Client: The target is the flagellar protein FliS from Actinomycetes: MSADPRARYLHQRVMTATPGQRVVMLYDRLALDLTRADDALADTVSDVYSAGQHVDHAMQIVAELAGSLRHERGGPADNLASIYYYLLGELTAVRGGATARLAGARDIVGTLRDAWSTAVTSTMAPAAAGAWVG

The starting nanobody is: QVQLVESGGGLVQAGGSLRLSCAASGIIVRLTFMAWYRQDPGKQRALVARIFIANITNYDDSVKGRFTISRDNAKNTVHLQMNSLKPEDTAVYYCNAQDFVLLEDYWGQGTQVTVSS

A model of the two together, with the target as the first chain:
Amino acid sequence: MSADPRARYLHQRVMTATPGQRVVMLYDRLALDLTRADDALADTVSDVYSAGQHVDHAMQIVAELAGSLRHERGGPADNLASIYYYLLGELTAVRGGATARLAGARDIVGTLRDAWSTAVTSTMAPAAAGAWVG
Amino acid sequence: QVQLVESGGGLVQAGGSLRLSCAASGIIVRLTFMAWYRQDPGKQRALVARIFIANITNYDDSVKGRFTISRDNAKNTVHLQMNSLKPEDTAVYYCNAQDFVLLEDYWGQGTQVTVSS
């Protein structure tokens, strides 16, 4: 056991998060990344490099969500998987200079985050977590 | 309990228009994937139109340019505007909803659309 009780406590907190809570945490960070990218682009001197780093991190989170989604051909996750692939395409376009597409991507992420936050607050059932690779 | 109630079907002459409506309760339309499916006798239900987050839409090729799916988040409803109707559009039309979290599908009872030549 670490000599630092705070580190032990924090480790236990992370290890006991429900799968649904972990998904909300990913959406929170994803939303933050896209907000930071938008802020960097809106600055008096647009910081395309910094915005690009935030978009890259956001794309990694979307890829993690897509890869963690337990997904069979024709299965119940098809629509959600389609949204993740769409987001990756939009963020790739933003990375390539189509920065107007960032607003639509943020709207999608915000809506998904709203749905998951509501479900977690209402004690989301383990069945929702079953759609994710463990 | 989730309920989806379709309305707006009926008999119409070829070239005419209908507006289908789907009233949802027990789910929030803004936070679900909404769709219209059709079913011909003896066949499986087939996708006609789907609306995703941010009003991203997807249509079967046979209805592109003639049908428009839309939603009204304030009324918690989804619509299918059907223009330039053809006899081959005759079918039972079903509203479908899938939530973002549980990924469970819900279905209405269907509404008949009949297009006469």
């Amino acid at each position: 056991m670490s000599a630092d009780p705070r580190a032990r406590y924090l480790h236990q907190r992370v290890m006991t998060a429900t799968p649904g809570q972990r998904v909300v945490m990913l959406y929170d960070r994803l939303a933050l990344d896209l907000t930071r990218a938008d802020d960097a682009l809106a600055d008096t001197v647009s910081d395309v490099y910094s915005a690009g780093q935030h978009v890259d991190h956001a794309m990694q989170i979307v890829a993690e969500l897509a890869g963690s989604l337990r997904h069979e051909r024709g299965g119940p996750a098809d629509n959600l998987a389609s949204i993740y692939y769409y987001l990756l395409g939009e963020l790739t376009a933003v990375r390539g200079g189509a920065t107007a597409r960032l607003a639509g991507a943020r709207d999608i992420v915000g809506t998904l985050r709203d749905a998951w936050s509501t479900a977690v607050t209402s004690t989301m059932a383990p069945a929702a977590a079953g759609a994710w690779v463990g | 309990q989730v309920q989806l109630v379709e309305s707006g079907g009926g008999l119409v002459q070829a070239g005419g228009s209908l507006r289908l409506s789907c009233a949802a309760s027990g789910i929030i339309v803004r936070l679900t994937f909404m769709a219209w499916y059709r079913q011909d006798p003896g066949k499986q239900r087939a996708l006609v139109a789907r609306i995703f987050i941010a009003n991203i839409t997807n249509y079967d090729d046979s209805v592109k340019g003639r049908f428009t799916i839309s939603r009204d988040n304030a009324k918690n409803t989804v619509h299918l505007q059907m223009n330039s109707l053809k006899p081959e559009d005759t079918a039972v039309y079903y509203c479908n909803a899938q939530d973002f979290v549980l990924l469970e599908d819900y279905w209405g009872q269907g509404t008949q659309v009949t297009v006469s030549s």

All structures here, and all verdicts on whether binding strengthens, weakens or holds, are computed rather than measured.

Numbering sequentially along each chain, the first candidate has proline in place of the binder's Leu102, in CDR3. What happens?

Consultant: Predicted affinity falls sharply. Leucine rests against the target's Ala128, while the proline variant cannot be placed reliably on FliS. Proline restricts the backbone, perhaps in a way this point in the loop cannot accept. The starting design remains the reference, the best so far.

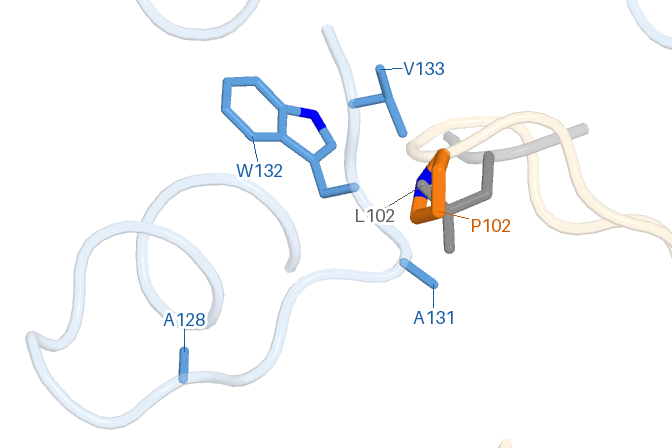
Proline in place of Leu102 near target Ala128 and Trp132, with the old side chain gray, the new one orange and target residues blue. These views use one predicted model apiece and draw its polar contacts as dashes; the text counts only contacts that most of the models share.

Client: What about lysine in place of Ala54, in CDR2?

Consultant: It lowers predicted affinity. Alanine sits against the target's Ile108, and a long, charged side chain may fit poorly there, though no dependable model of the variant shows it. The swap is dropped.

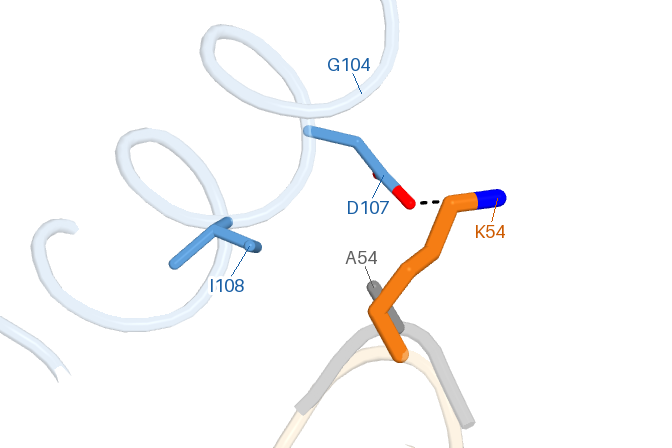
Lysine in place of Ala54, near target Gly104, Asp107 and Ile108.

Client: And valine in place of Ile56, in the same loop?

Consultant: Predicted affinity falls, so the reference stands. Isoleucine touches the target's Tyr86. Valine is one carbon smaller and might reach it less well in this setting, but the candidate's placement is uncertain.

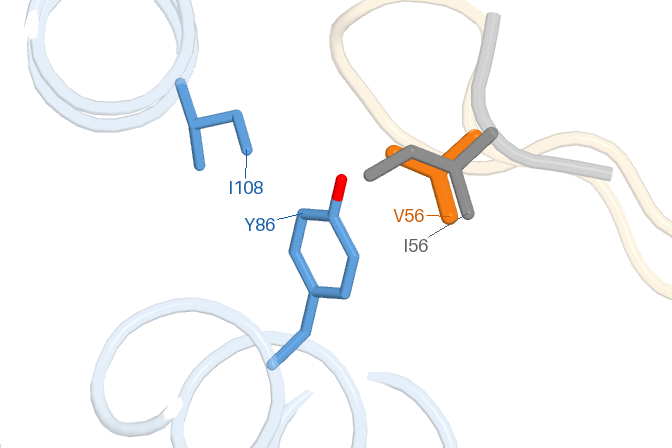
Valine in place of Ile56, beside target Tyr86 and Ile108.

Client: Suppose we combine valine in place of Phe52, proline in place of Ile56 and, in CDR3, isoleucine in place of Phe100?

Consultant: Predicted affinity is about level. Position 52 loses the target's Asn79 and only grazes Ile83, while Pro56 finds no consistent partner. Position 100 keeps target Leu112 and Ala115 but loses Thr111, and the binder's Ile53 leaves target Ile108. The contacts do not explain why these losses cost so little. None of the swaps is kept.

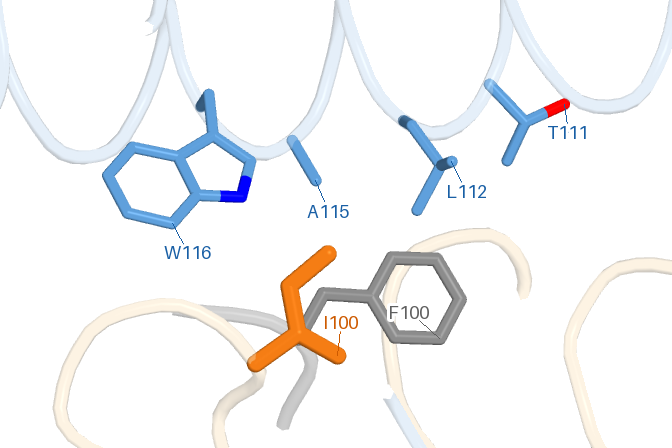
Isoleucine in place of Phe100, with target Thr111, Leu112, Ala115 and Trp116.

Client: How does phenylalanine in place of Leu102 fare?

Consultant: Predicted affinity rises. The ring keeps leucine's contact with the target's Ala128 and also reaches Pro126, so it plausibly covers more nonpolar surface near the end of the FliS chain. This candidate becomes the reference.

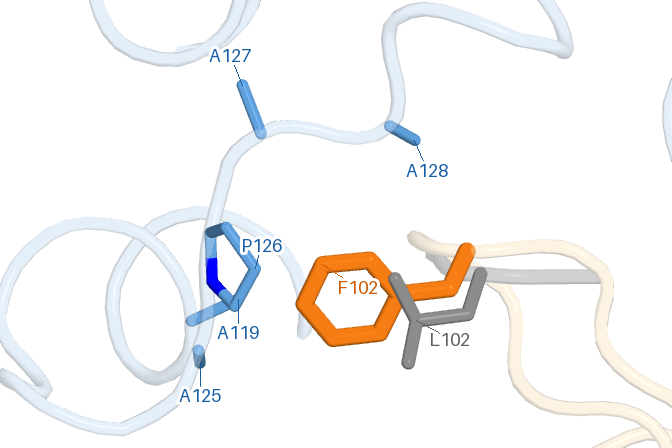
Phenylalanine in place of Leu102, near target Ala119, Pro126 and Ala128.

Client: What does valine in place of Phe33 do, in CDR1?

Consultant: It brings a large fall in predicted affinity. Phenylalanine spans Asn79, Leu80 and Ile83 on a target helix, and valine is probably too short to cover that patch. No convincing complex emerges, and Phe33 stays.

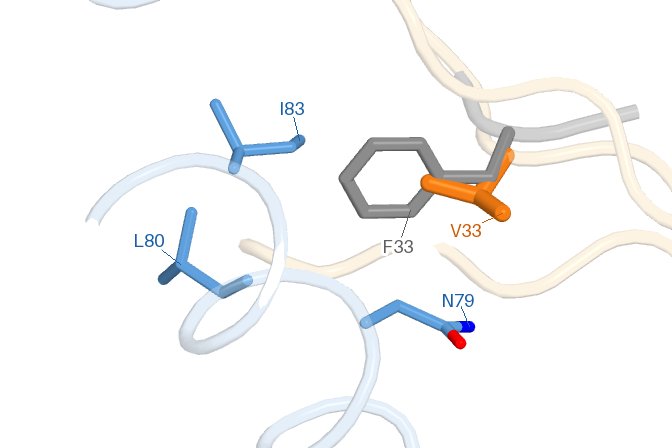
Valine in place of Phe33, facing target Asn79, Leu80 and Ile83.

Client: And asparagine in place of Phe52?

Consultant: Predicted affinity falls steeply, and the swap is discarded. The ring lies against the target's Asn79 and Ile83; with asparagine, the binding position is unresolved. Since valine was tolerated here alongside other swaps, polarity beside Ile83 may matter more than the missing ring.

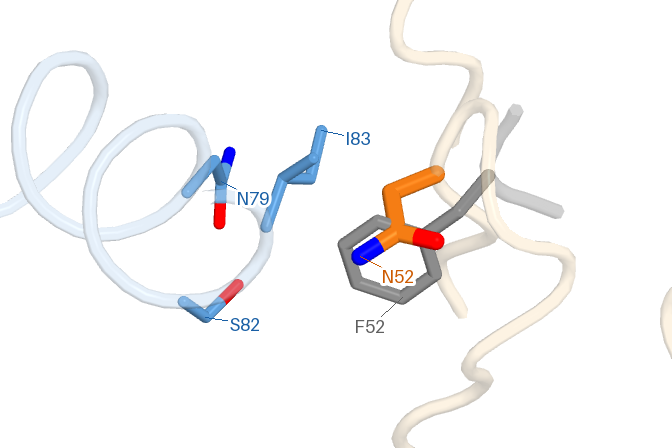
Asparagine in place of Phe52, beside target Asn79, Ser82 and Ile83.

Client: What about valine in place of Leu31, in CDR1?

Consultant: Predicted affinity falls a long way. In the reference, leucine contacts Ala115 on a target helix. Valine is also hydrophobic, but it is shorter and branches nearer the backbone, so it may not reach. The variant has no trustworthy placement, and leucine is retained.

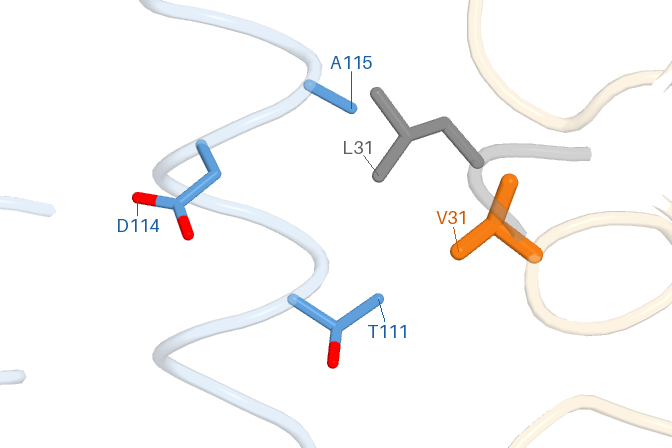
Valine in place of Leu31, near target Thr111, Asp114 and Ala115.

Client: How about arginine in place of Gln98, in CDR3?

Consultant: There is a heavy fall in predicted affinity. Glutamine hydrogen-bonds to the target's Asn79 and the backbone of its Pro76, whereas arginine leaves the complex ill defined. Its length or positive charge may be unwelcome at this polar spot. The reference is unchanged.

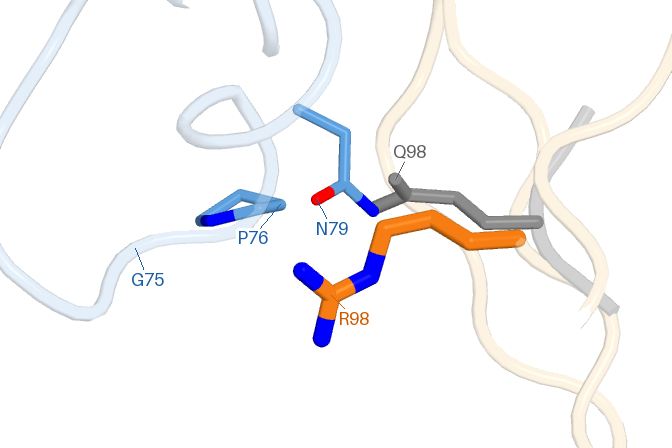
Arginine in place of Gln98, laid onto the earlier design's pose near target Gly75, Pro76 and Asn79.

Client: And glutamate in place of Leu103, also in CDR3?

Consultant: That raises predicted affinity. Leucine lies against the target's Pro76, Ala77, Leu80 and Ala131, while glutamate only brushes the first two, and the nanobody shifts. Binder residues Ile56, Phe100 and Phe102 gain contacts with target Ile108, Leu80 and Ala119, respectively. Meanwhile the binder's Arg50 loses its hydrogen bond to Asn79, its Gln98 loses the one to Pro76, and its Ile53 leaves Ile108.

The benefit may come from this resettling, since glutamate itself touches so little. The new reference carries Phe102 and Glu103.

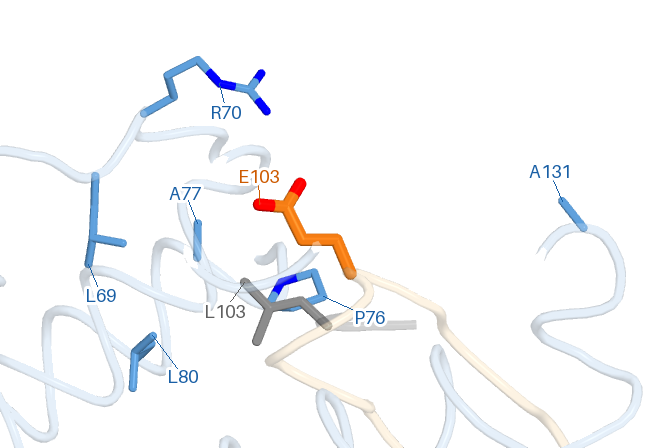
Glutamate in place of Leu103, with target Pro76, Ala77, Leu80 and Ala131.

Client: What happens with aspartate in place of Gln98?

Consultant: Predicted affinity rises, and Asp98 joins the reference. It keeps the hydrogen bond to the target's Asn79 and gives up contact with Pro76 as the nanobody shifts again. Taken with the arginine result, this suggests that a short, acidic hydrogen-bond acceptor suits the site, possibly helped by the target's positively charged Arg73 nearby.

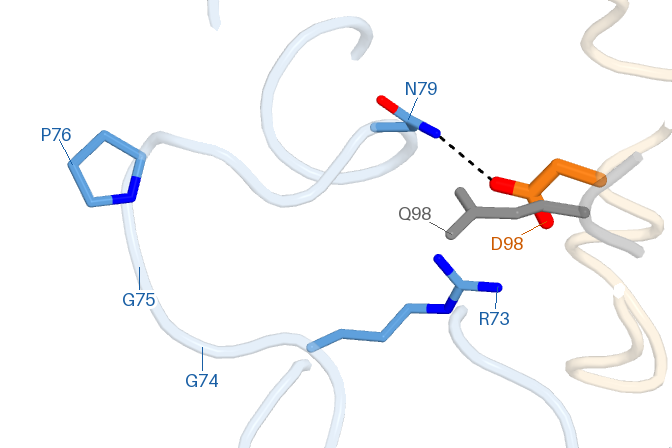
Aspartate in place of Gln98, near target Arg73, Pro76 and Asn79.

Client: And leucine in place of Arg50, in CDR2?

Consultant: Predicted affinity drops sharply, so arginine stays. In the reference it leans on the target's Asn79, even without their earlier hydrogen bond. Leucine, shorter and nonpolar, is presumably a poor partner for that amide, and it yields no reliable arrangement.

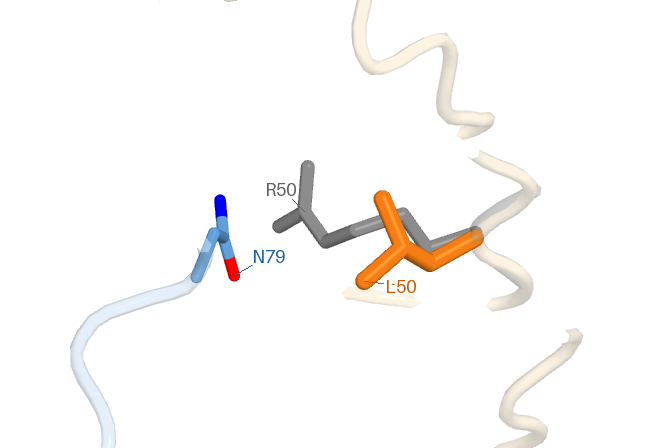
Leucine in place of Arg50, laid onto the earlier design's pose beside target Asn79.

Client: How does valine in place of Leu31 do on the current reference?

Consultant: Once more, predicted affinity falls greatly. Leucine now touches the target's Asp114 as well as Ala115, and the valine candidate again has no clear placement. The preference for leucine's reach or shape seems to survive the shifts, and Leu31 is kept.

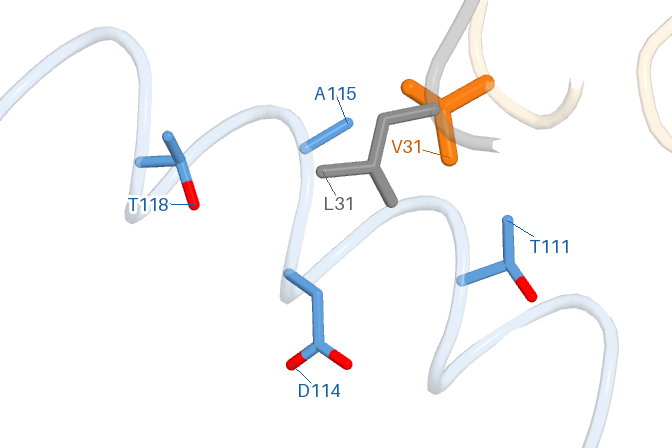
Valine in place of Leu31, with target Asp114, Ala115 and Thr118.

Client: What about tyrosine in place of Ile56?

Consultant: A steep fall in predicted affinity rules it out. Isoleucine now nestles against the target's Tyr86 and Ile108. A bulky ring could crowd them, although the variant's structure is too uncertain to confirm that.

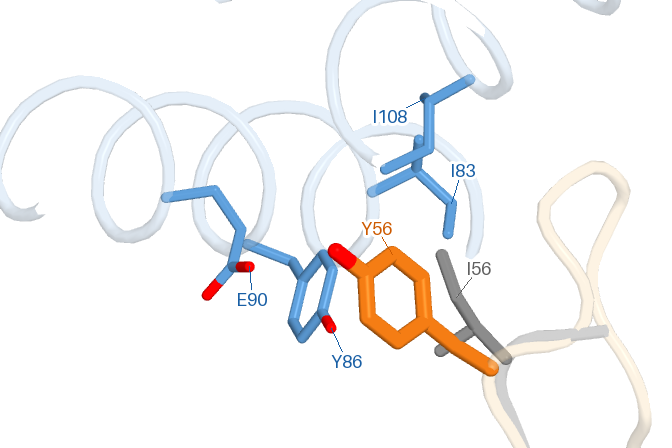
Tyrosine in place of Ile56, laid onto the earlier design's pose near target Ile83, Tyr86 and Ile108.

Client: And valine in place of Ile56, together with proline in place of Val101 and methionine in place of Phe102 in CDR3?

Consultant: Predicted affinity rises, and all three are kept. Val56 holds the target's Tyr86 and Ile108 and adds Ile83. Pro101 preserves valine's contacts with target Ala115, Trp116 and Ala119, perhaps while stiffening the loop. Met102 keeps Ala119 but loses Thr123. Elsewhere, the binder's Phe52 gains Ser82 and its Phe100 gains Trp116, while its Glu103 loses a salt bridge to target Arg73.

No single swap can take the credit. Val56 alone lowered predicted affinity in the starting design, so either its surroundings matter or its companions outweigh it.

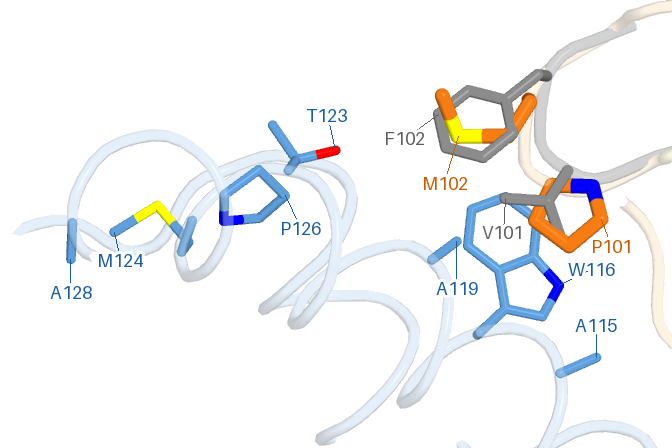
Proline in place of Val101 and methionine in place of Phe102, near target Ala115, Trp116, Ala119 and Thr123.

Client: Which design is best overall?

Consultant: That last candidate, with predicted affinity far above the start and a confidently modelled interface. It carries Val56, Asp98, Pro101, Met102 and Glu103: QVQLVESGGGLVQAGGSLRLSCAASGIIVRLTFMAWYRQDPGKQRALVARIFIANVTNYDDSVKGRFTISRDNAKNTVHLQMNSLKPEDTAVYYCNADDFPMEEDYWGQGTQVTVSS

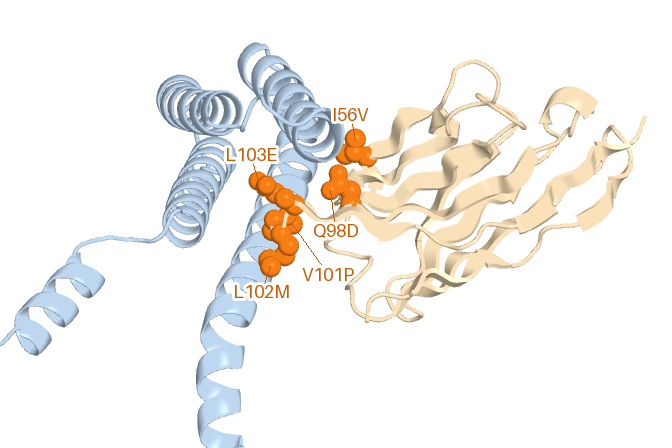
The final complex, with FliS pale blue, the nanobody pale orange and side chains that differ from the start as orange spheres.

Client: So what does this target want from a binder?

Consultant: The predictions favor hydrophobic cover over two helical stretches, with polar partners for Asn79 and Asp114. The binder's Phe33 and Phe52 cover the patch around target Ile83, and its Ile53, Ala54 and Val56 gather around Ile108. Its Leu31, Phe100, Pro101 and Met102 line the surface around target Ala115 and Ala119. Binder Arg50 and Asp98 hydrogen-bond to Asn79, and Arg30, never varied, forms a salt bridge with Asp114.

In the binder, they favor a ring at 33, leucine at 31, arginine at 50, a small residue at 54, a modest aliphatic one at 56, a short acid at 98, a sizeable nonpolar one at 102 and glutamate over leucine at 103. They disfavor valine at 31 or 33, leucine at 50, asparagine at 52, long positive side chains at 54 or 98, and tyrosine at 56. Proline depends on position: it belongs to the best combination at 101, but sharply lowers predicted affinity at 102.